A glycine, with no side chain to cover its backbone, sits where a strand runs into a loop in the alpha subunit of prefoldin from a Candidatus Woesearchaeota archaeon. That stretch and the neighbouring helices form the site for a 77-residue helical minibinder.

Target sequence: MSQKEEQKSKIIEFQVLNQKVQQLQEHLQSINNNIQELQILRNSLDELENIKENQDILIPLGQGIFVKGIIKNNNELITNVGLNIMVEKDVKETKDMVKVNILNLSKMLERTEEEMNRNIEELQKLQKEITEKEKQ

Starting binder: HNMQMMQAINAQAALQKKYKKAKTEEERQKVLAQMREMATKVEKLLEAIEGDPLVDKEMLAELREKLAEVREVLANA

Predicted starting complex, target first:
């Protein structure tokens, strides 16, 4: 393989790796958004435990329009446990599920960050190699 | 697809726990039906993610392990 073909191959490898880093960055953002949503849900579950049965609440329809509602049972939830499989759970079981989900997302975030960092290091090595060959 | 895999792992674990807690045959059969539905969805998910280079490999391994456990429960029921 000639030096020009080797240089072209490294540039293509750099471009492919750069696309992978961009995809990992998008994945990281998605994971972080889901963690944030679960943290909000955890706070809402804490508030639900403090609401008394038959307490009046305001249900938002959007755009500042609300309907009055009553919480019939503040301890029975219908939960999508995944893949639209609906299971009845109490608040404690749901909070435990949310805690586990946040933990699993945090582990996935850490692994994805590690993979991204390894690919960024490889990008830096390829760029240095490409630049040094251009000076020669 | 990584989020879908996490959801599937959670669904498998939740249904297995519910199956162990079932006290009547009616409850057991309802959970088994849900487990069959979930296993089908997981199998389709595994087909959809085949060849995806961004798939979290540890999560894929866990998903396959959980599916095997669910299949064992279904076979012995």
């Amino acid at each position: 393989m000639s030096q020009k073909e080797e240089q072209k191959s490294k540039i293509i490898e750099f471009q492919v790796l750069n696309q992978k880093v961009q995809q990992l960055q998008e994945h990281l953002q998605s994971i972080n958004n889901n963690i944030q949503e679960l943290q909000i849900l955890r706070n809402s579950l804490d508030e639900l435990e403090n609401i008394k049965e038959n307490q009046d609440i305001l249900i938002p329809l959007g755009q500042g329009i609300f309907v009055k509602g009553i919480i019939k049972n503040n301890n029975e939830l219908i939960t999508n446990v995944g893949l639209n499989i609906m299971v009845e759970k109490d608040v404690k079981e749901t909070k435990d599920m949310v805690k586990v989900n946040i933990l699993n997302l945090s582990k996935m975030l850490e692994r994805t960050e590690e993979e991204m960092n390894r690919n960024i290091e490889e990008l830096q090595k390829l760029q240095k190699e490409i630049t040094e060959k251009e000076k020669q | 697809h990584n989020m879908q895999m996490m959801q599937a792992i959670n669904a498998q674990a939740a249904l297995q726990k519910k199956y162990k807690k079932a006290k009547t045959e009616e409850e057991r059969q309802k959970v088994l039906a849900q487990m069959r539905e979930m296993a089908t969805k997981v199998e389709k998910l595994l087909e959809a993610i085949e060849g995806d280079p961004l798939v979290d490999k540890e999560m894929l391994a866990e998903l396959r392990e959980k599916l095997a456990e669910v299949r064992e429960v279904l076979a012995n029921a």

The binder's first helix runs from the target's helices to its glycine, G82. The second helix meets the target's strand at I85, while a loop and the third helix reach target L24, M108 and R111. All structures here are computer models, and every effect on binding is predicted from them, not measured. Each mutant is compared with the parent sequence, the best design up to that point.

## Mutant 1: N10Y

N10Y is predicted to weaken binding. Binder N10, in the first helix, hydrogen-bonds to target N101. The mutant yields no reliable model of the complex, so a poor fit of the larger ring is only a possibility.

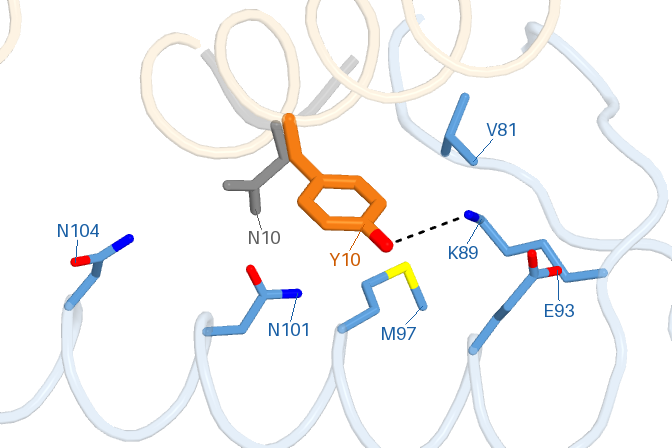
N10Y near target N101 and N104, with the old side chain gray, the new one orange and target residues blue. In every panel, a dashed line is a polar contact in that particular model; the text counts only contacts that most of the models share.

## Mutant 2: Q7D and M38V

With Q7D and M38V together, predicted affinity increases. Binder Q7 only grazes target V81, G82 and L83, whereas the shorter aspartate rests against G82. In the second helix, valine keeps methionine's contact with target I85. This mutant cannot separate the two effects, and both edits enter the parent sequence.

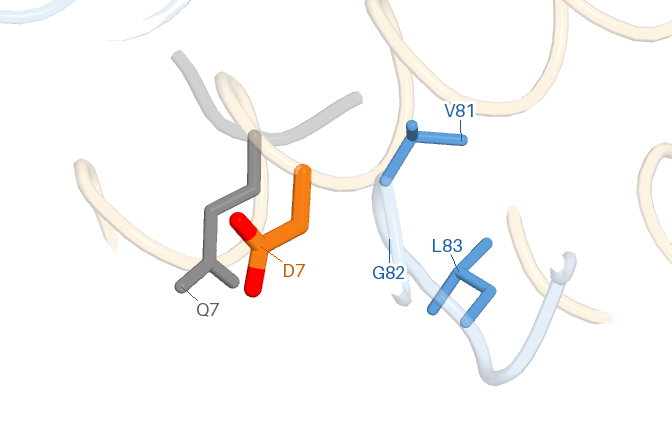
Q7D beside target V81, G82 and L83.

## Mutant 3: A11L

A11L brings a large predicted loss. Binder A11, in the first helix, nestles against target G82, L83 and I85. No dependable pose emerges with leucine, which may be too bulky for so close an approach.

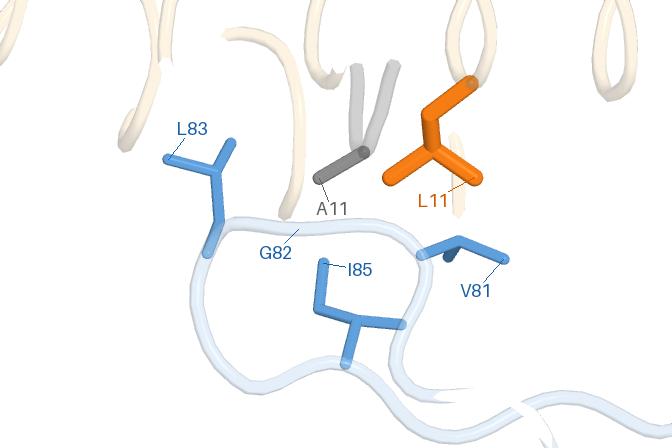
A11L among target V81, G82, L83 and I85.

## Mutant 4: A11N

A11N lowers predicted affinity. Asparagine touches target V81 in place of alanine's partners, and binder D7 and L15 lose their contacts with target G82 and I85. The larger, polar group seems to shift the helix along the site.

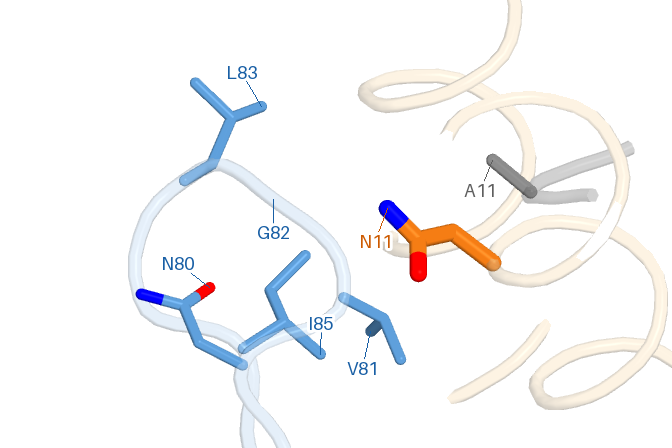
A11N near target V81, G82, L83 and I85.

## Mutant 5: M3L and V38D

The pair M3L and V38D ranks far lower. In the parent sequence, binder M3 lies against N34 and L105 on the target's helices, and binder V38 against target I85. The mutant's pose is uncertain. Placing a charge against isoleucine could be costly, but either edit may be responsible.

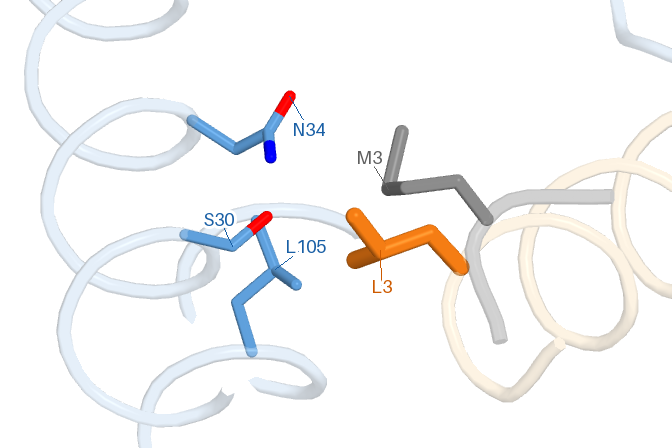
M3L beside target S30, N34 and L105.

## Mutant 6: N2Y

Predicted affinity decreases with N2Y. Binder N2, at the start of the first helix, touches target M108. Tyrosine also reaches target L105, but binder M3 loses that same partner, so the ring may merely displace a useful neighbour.

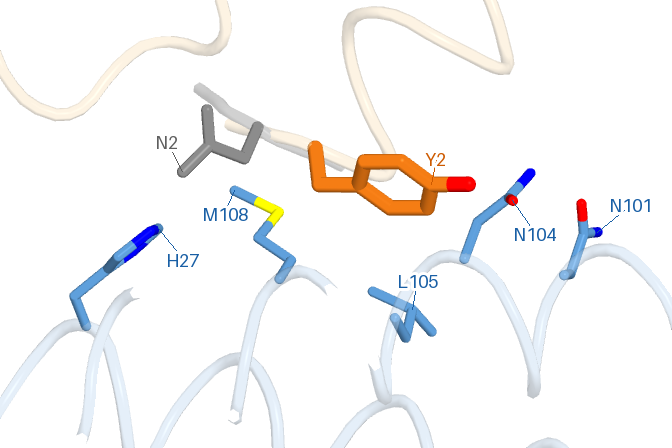
N2Y near target H27, L105 and M108.

## Mutant 7: N2L

N2L also ranks lower. Leucine keeps target M108 and adds I31 and L105, yet binder M3 again loses L105. Both hydrophobic replacements suggest that extra contacts at one position can come at the expense of the next.

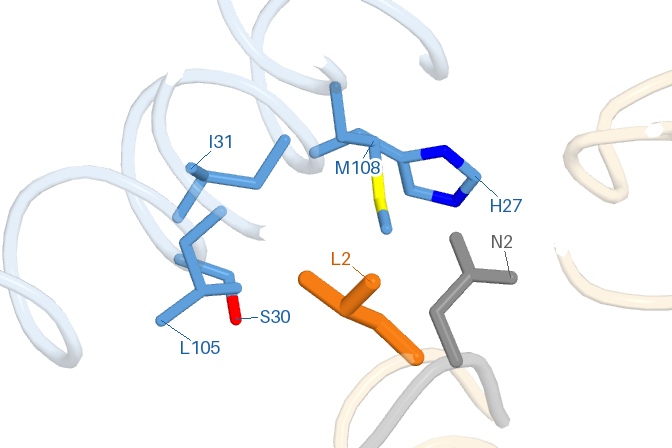
N2L near target I31, L105 and M108.

## Mutant 8: M6R

M6R is predicted to weaken binding sharply. Binder M6, in the first helix, packs against target N101 and L105. Arginine makes no lasting contact, and binder N2 and D7 lose theirs too. A charged group probably cannot replace methionine's nonpolar cover over L105.

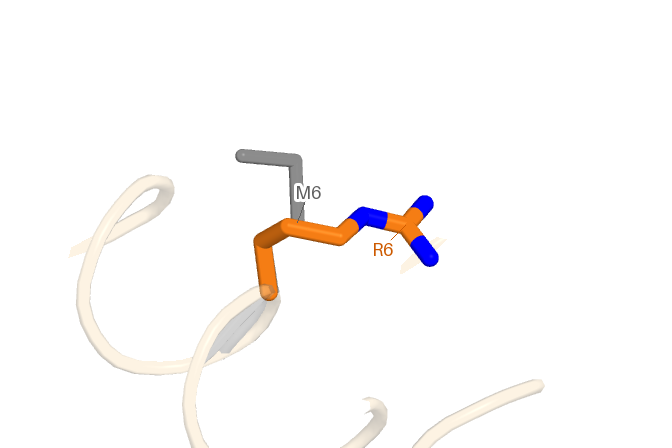
M6R, with the old binder laid onto the new pose and no target residue close enough to draw.

## Mutant 9: D7Q

D7Q leaves predicted affinity essentially unchanged, and the parent sequence keeps aspartate. Either side chain rests on target G82. Because this mutant is the starting design with M38V alone, it points to valine as the source of the earlier gain.

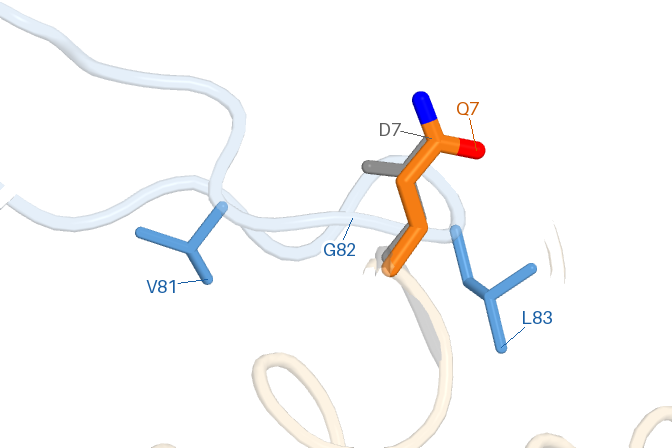
D7Q beside target V81, G82 and L83.

## Mutant 10: L15F

L15F causes a steep predicted loss. Binder L15, in the first helix, contacts target I85, and phenylalanine extends to V87 as well. However, binder A11 slips from target G82, L83 and I85 to V81, suggesting that the ring pushes the helix out of position.

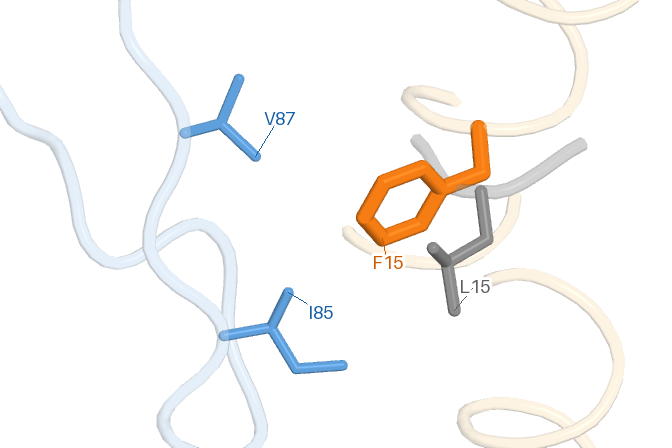
L15F against target I85 and V87.

## Mutant 11: K18L

K18L is predicted to strengthen binding and joins the parent sequence. Binder K18, farther along the first helix, hydrogen-bonds to the backbone of target M86, whereas leucine only brushes V87. The benefit may be indirect: binder A11 loses target I85 but gains a backbone hydrogen bond with V81, against which binder A14 now packs.

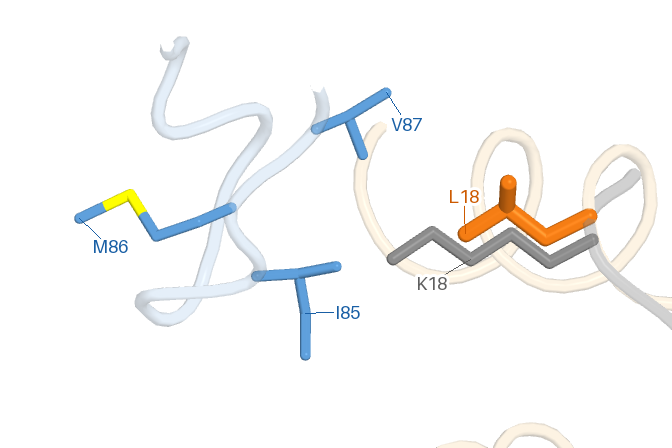
K18L near target I85, M86 and V87.

## Mutant 12: L18S

With L18S, predicted affinity is lower. Serine loses even the light touch on target V87. Leucine's nonpolar surface or its greater tendency to form a helix may matter, although the contacts alone explain little.

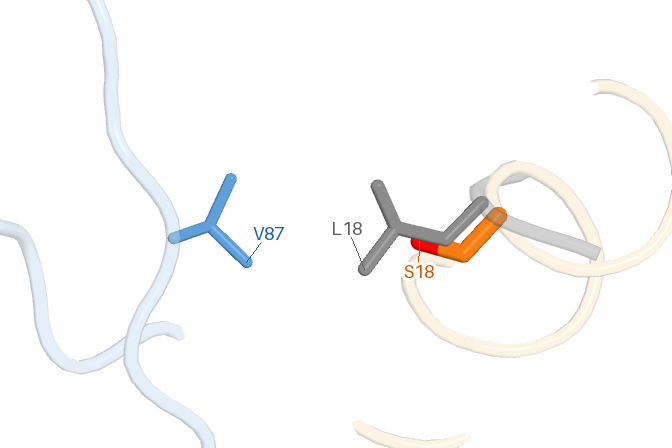
L18S near target V87.

## Mutant 13: A11P and L54I

A11P with L54I ranks about level with the parent sequence, and neither is kept. Proline lacks an amide hydrogen and loses alanine's backbone bond to target V81, but packs against V81, G82, L83 and I85. In the binder's loop, isoleucine retains target Q23 and L24 and adds H27. Binder E58 loses its salt bridge to target R111, so gains and losses may cancel.

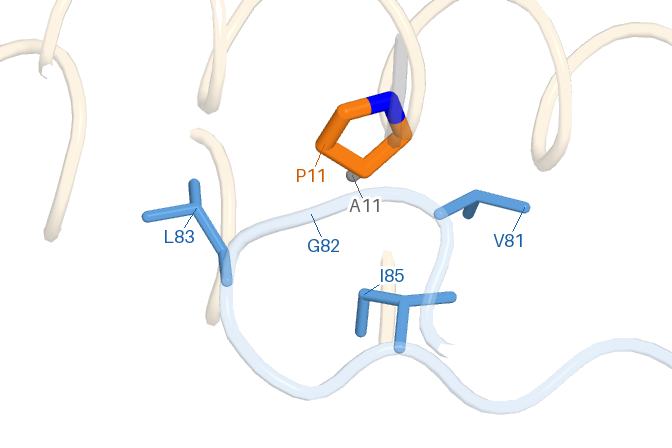
A11P among target V81, G82, L83 and I85.

## Mutant 14: A11L and A14G

Predicted affinity falls steeply with A11L and A14G. The parent's alanines meet target V81, G82 and L83, while the mutant cannot be placed with confidence. Glycine evidently does not compensate for leucine's bulk, and its own effect is unknown because A11L alone already brings a large predicted loss.

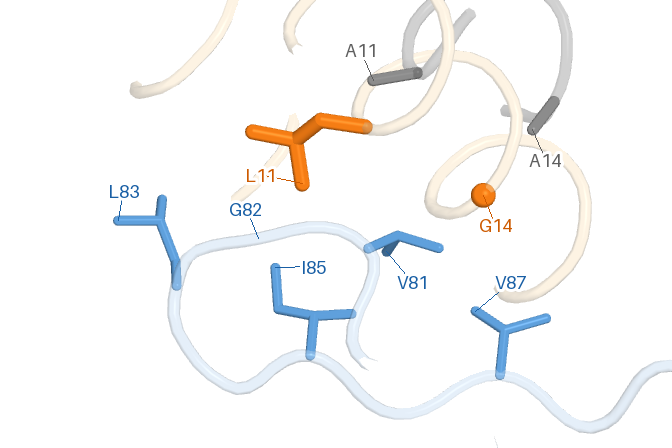
A11L and A14G along target V81, G82, L83, I85 and V87.

## Mutant 15: M3F

M3F gives a predicted gain and is carried forward. Phenylalanine keeps methionine's contacts with target N34 and L105 and adds H27, S30, I31 and M108. Its broad ring appears to fill a largely nonpolar hollow between the target's helices.

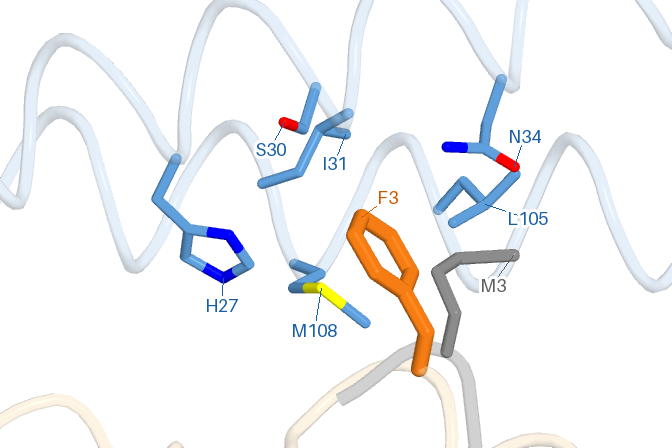
M3F among target H27, S30, I31, N34, L105 and M108.

## Mutant 16: V38W

V38W ranks much lower. Tryptophan, like valine, touches target I85, but binder A11 loses target L83 and binder M6 moves from target N101 to N104. Together with valine's apparent advantage over methionine, this suggests that extra bulk here disturbs the first helix.

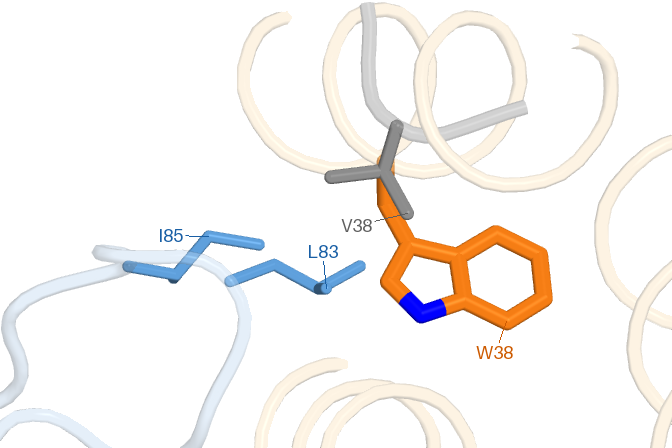
V38W beside target L83 and I85.

## Mutant 17: N10H

N10H is predicted to weaken binding. Histidine keeps the hydrogen bond to target N101 and adds one to N104, but binder M6 loses its contact with N101. As with tyrosine, a ring may fit less well than the small amide.

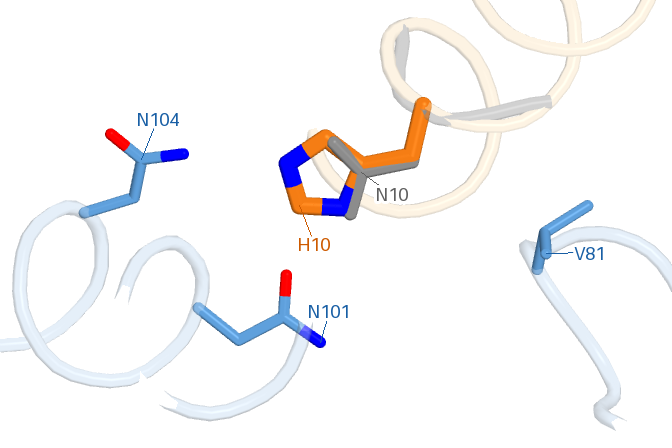
N10H near target V81, N101 and N104.

## What the predictions favor

The best design is mutant 15, which carries M3F, Q7D, K18L and M38V. Its modelled interface is confident, and its predicted affinity is far higher than that of the starting design.

Final binder: HNFQMMDAINAQAALQKLYKKAKTEEERQKVLAQMREVATKVEKLLEAIEGDPLVDKEMLAELREKLAEVREVLANA

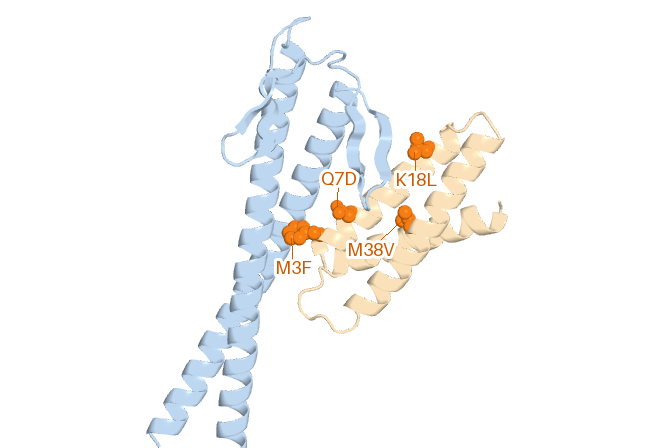
The final complex, with the target pale blue, the binder pale orange and side chains that differ from the start as orange spheres.

Against the target's helices, the predictions favor an aromatic ring at binder position 3, methionine at 6 over target L105, and asparagine at 10 bonded to target N101. Binder N2, which in the final model hydrogen-bonds to target H27, is preferred to larger hydrophobic residues.

Along the target's strands and loop, they favor compact side chains: alanine at binder position 11 against G82 and L83, with leucine at 15 and valine at 38 on I85. Leucine is preferred at 18, while 7 accepts aspartate or glutamine. Binder L54 on target L24, M59 on target M108, and the salt bridges from D56 and E58 to target R111 complete the modelled interface, though none is tested alone.

The changes to avoid are added bulk at binder positions 11, 15 and 38, arginine at 6, and rings at 10, even when the new side chain makes additional contacts of its own.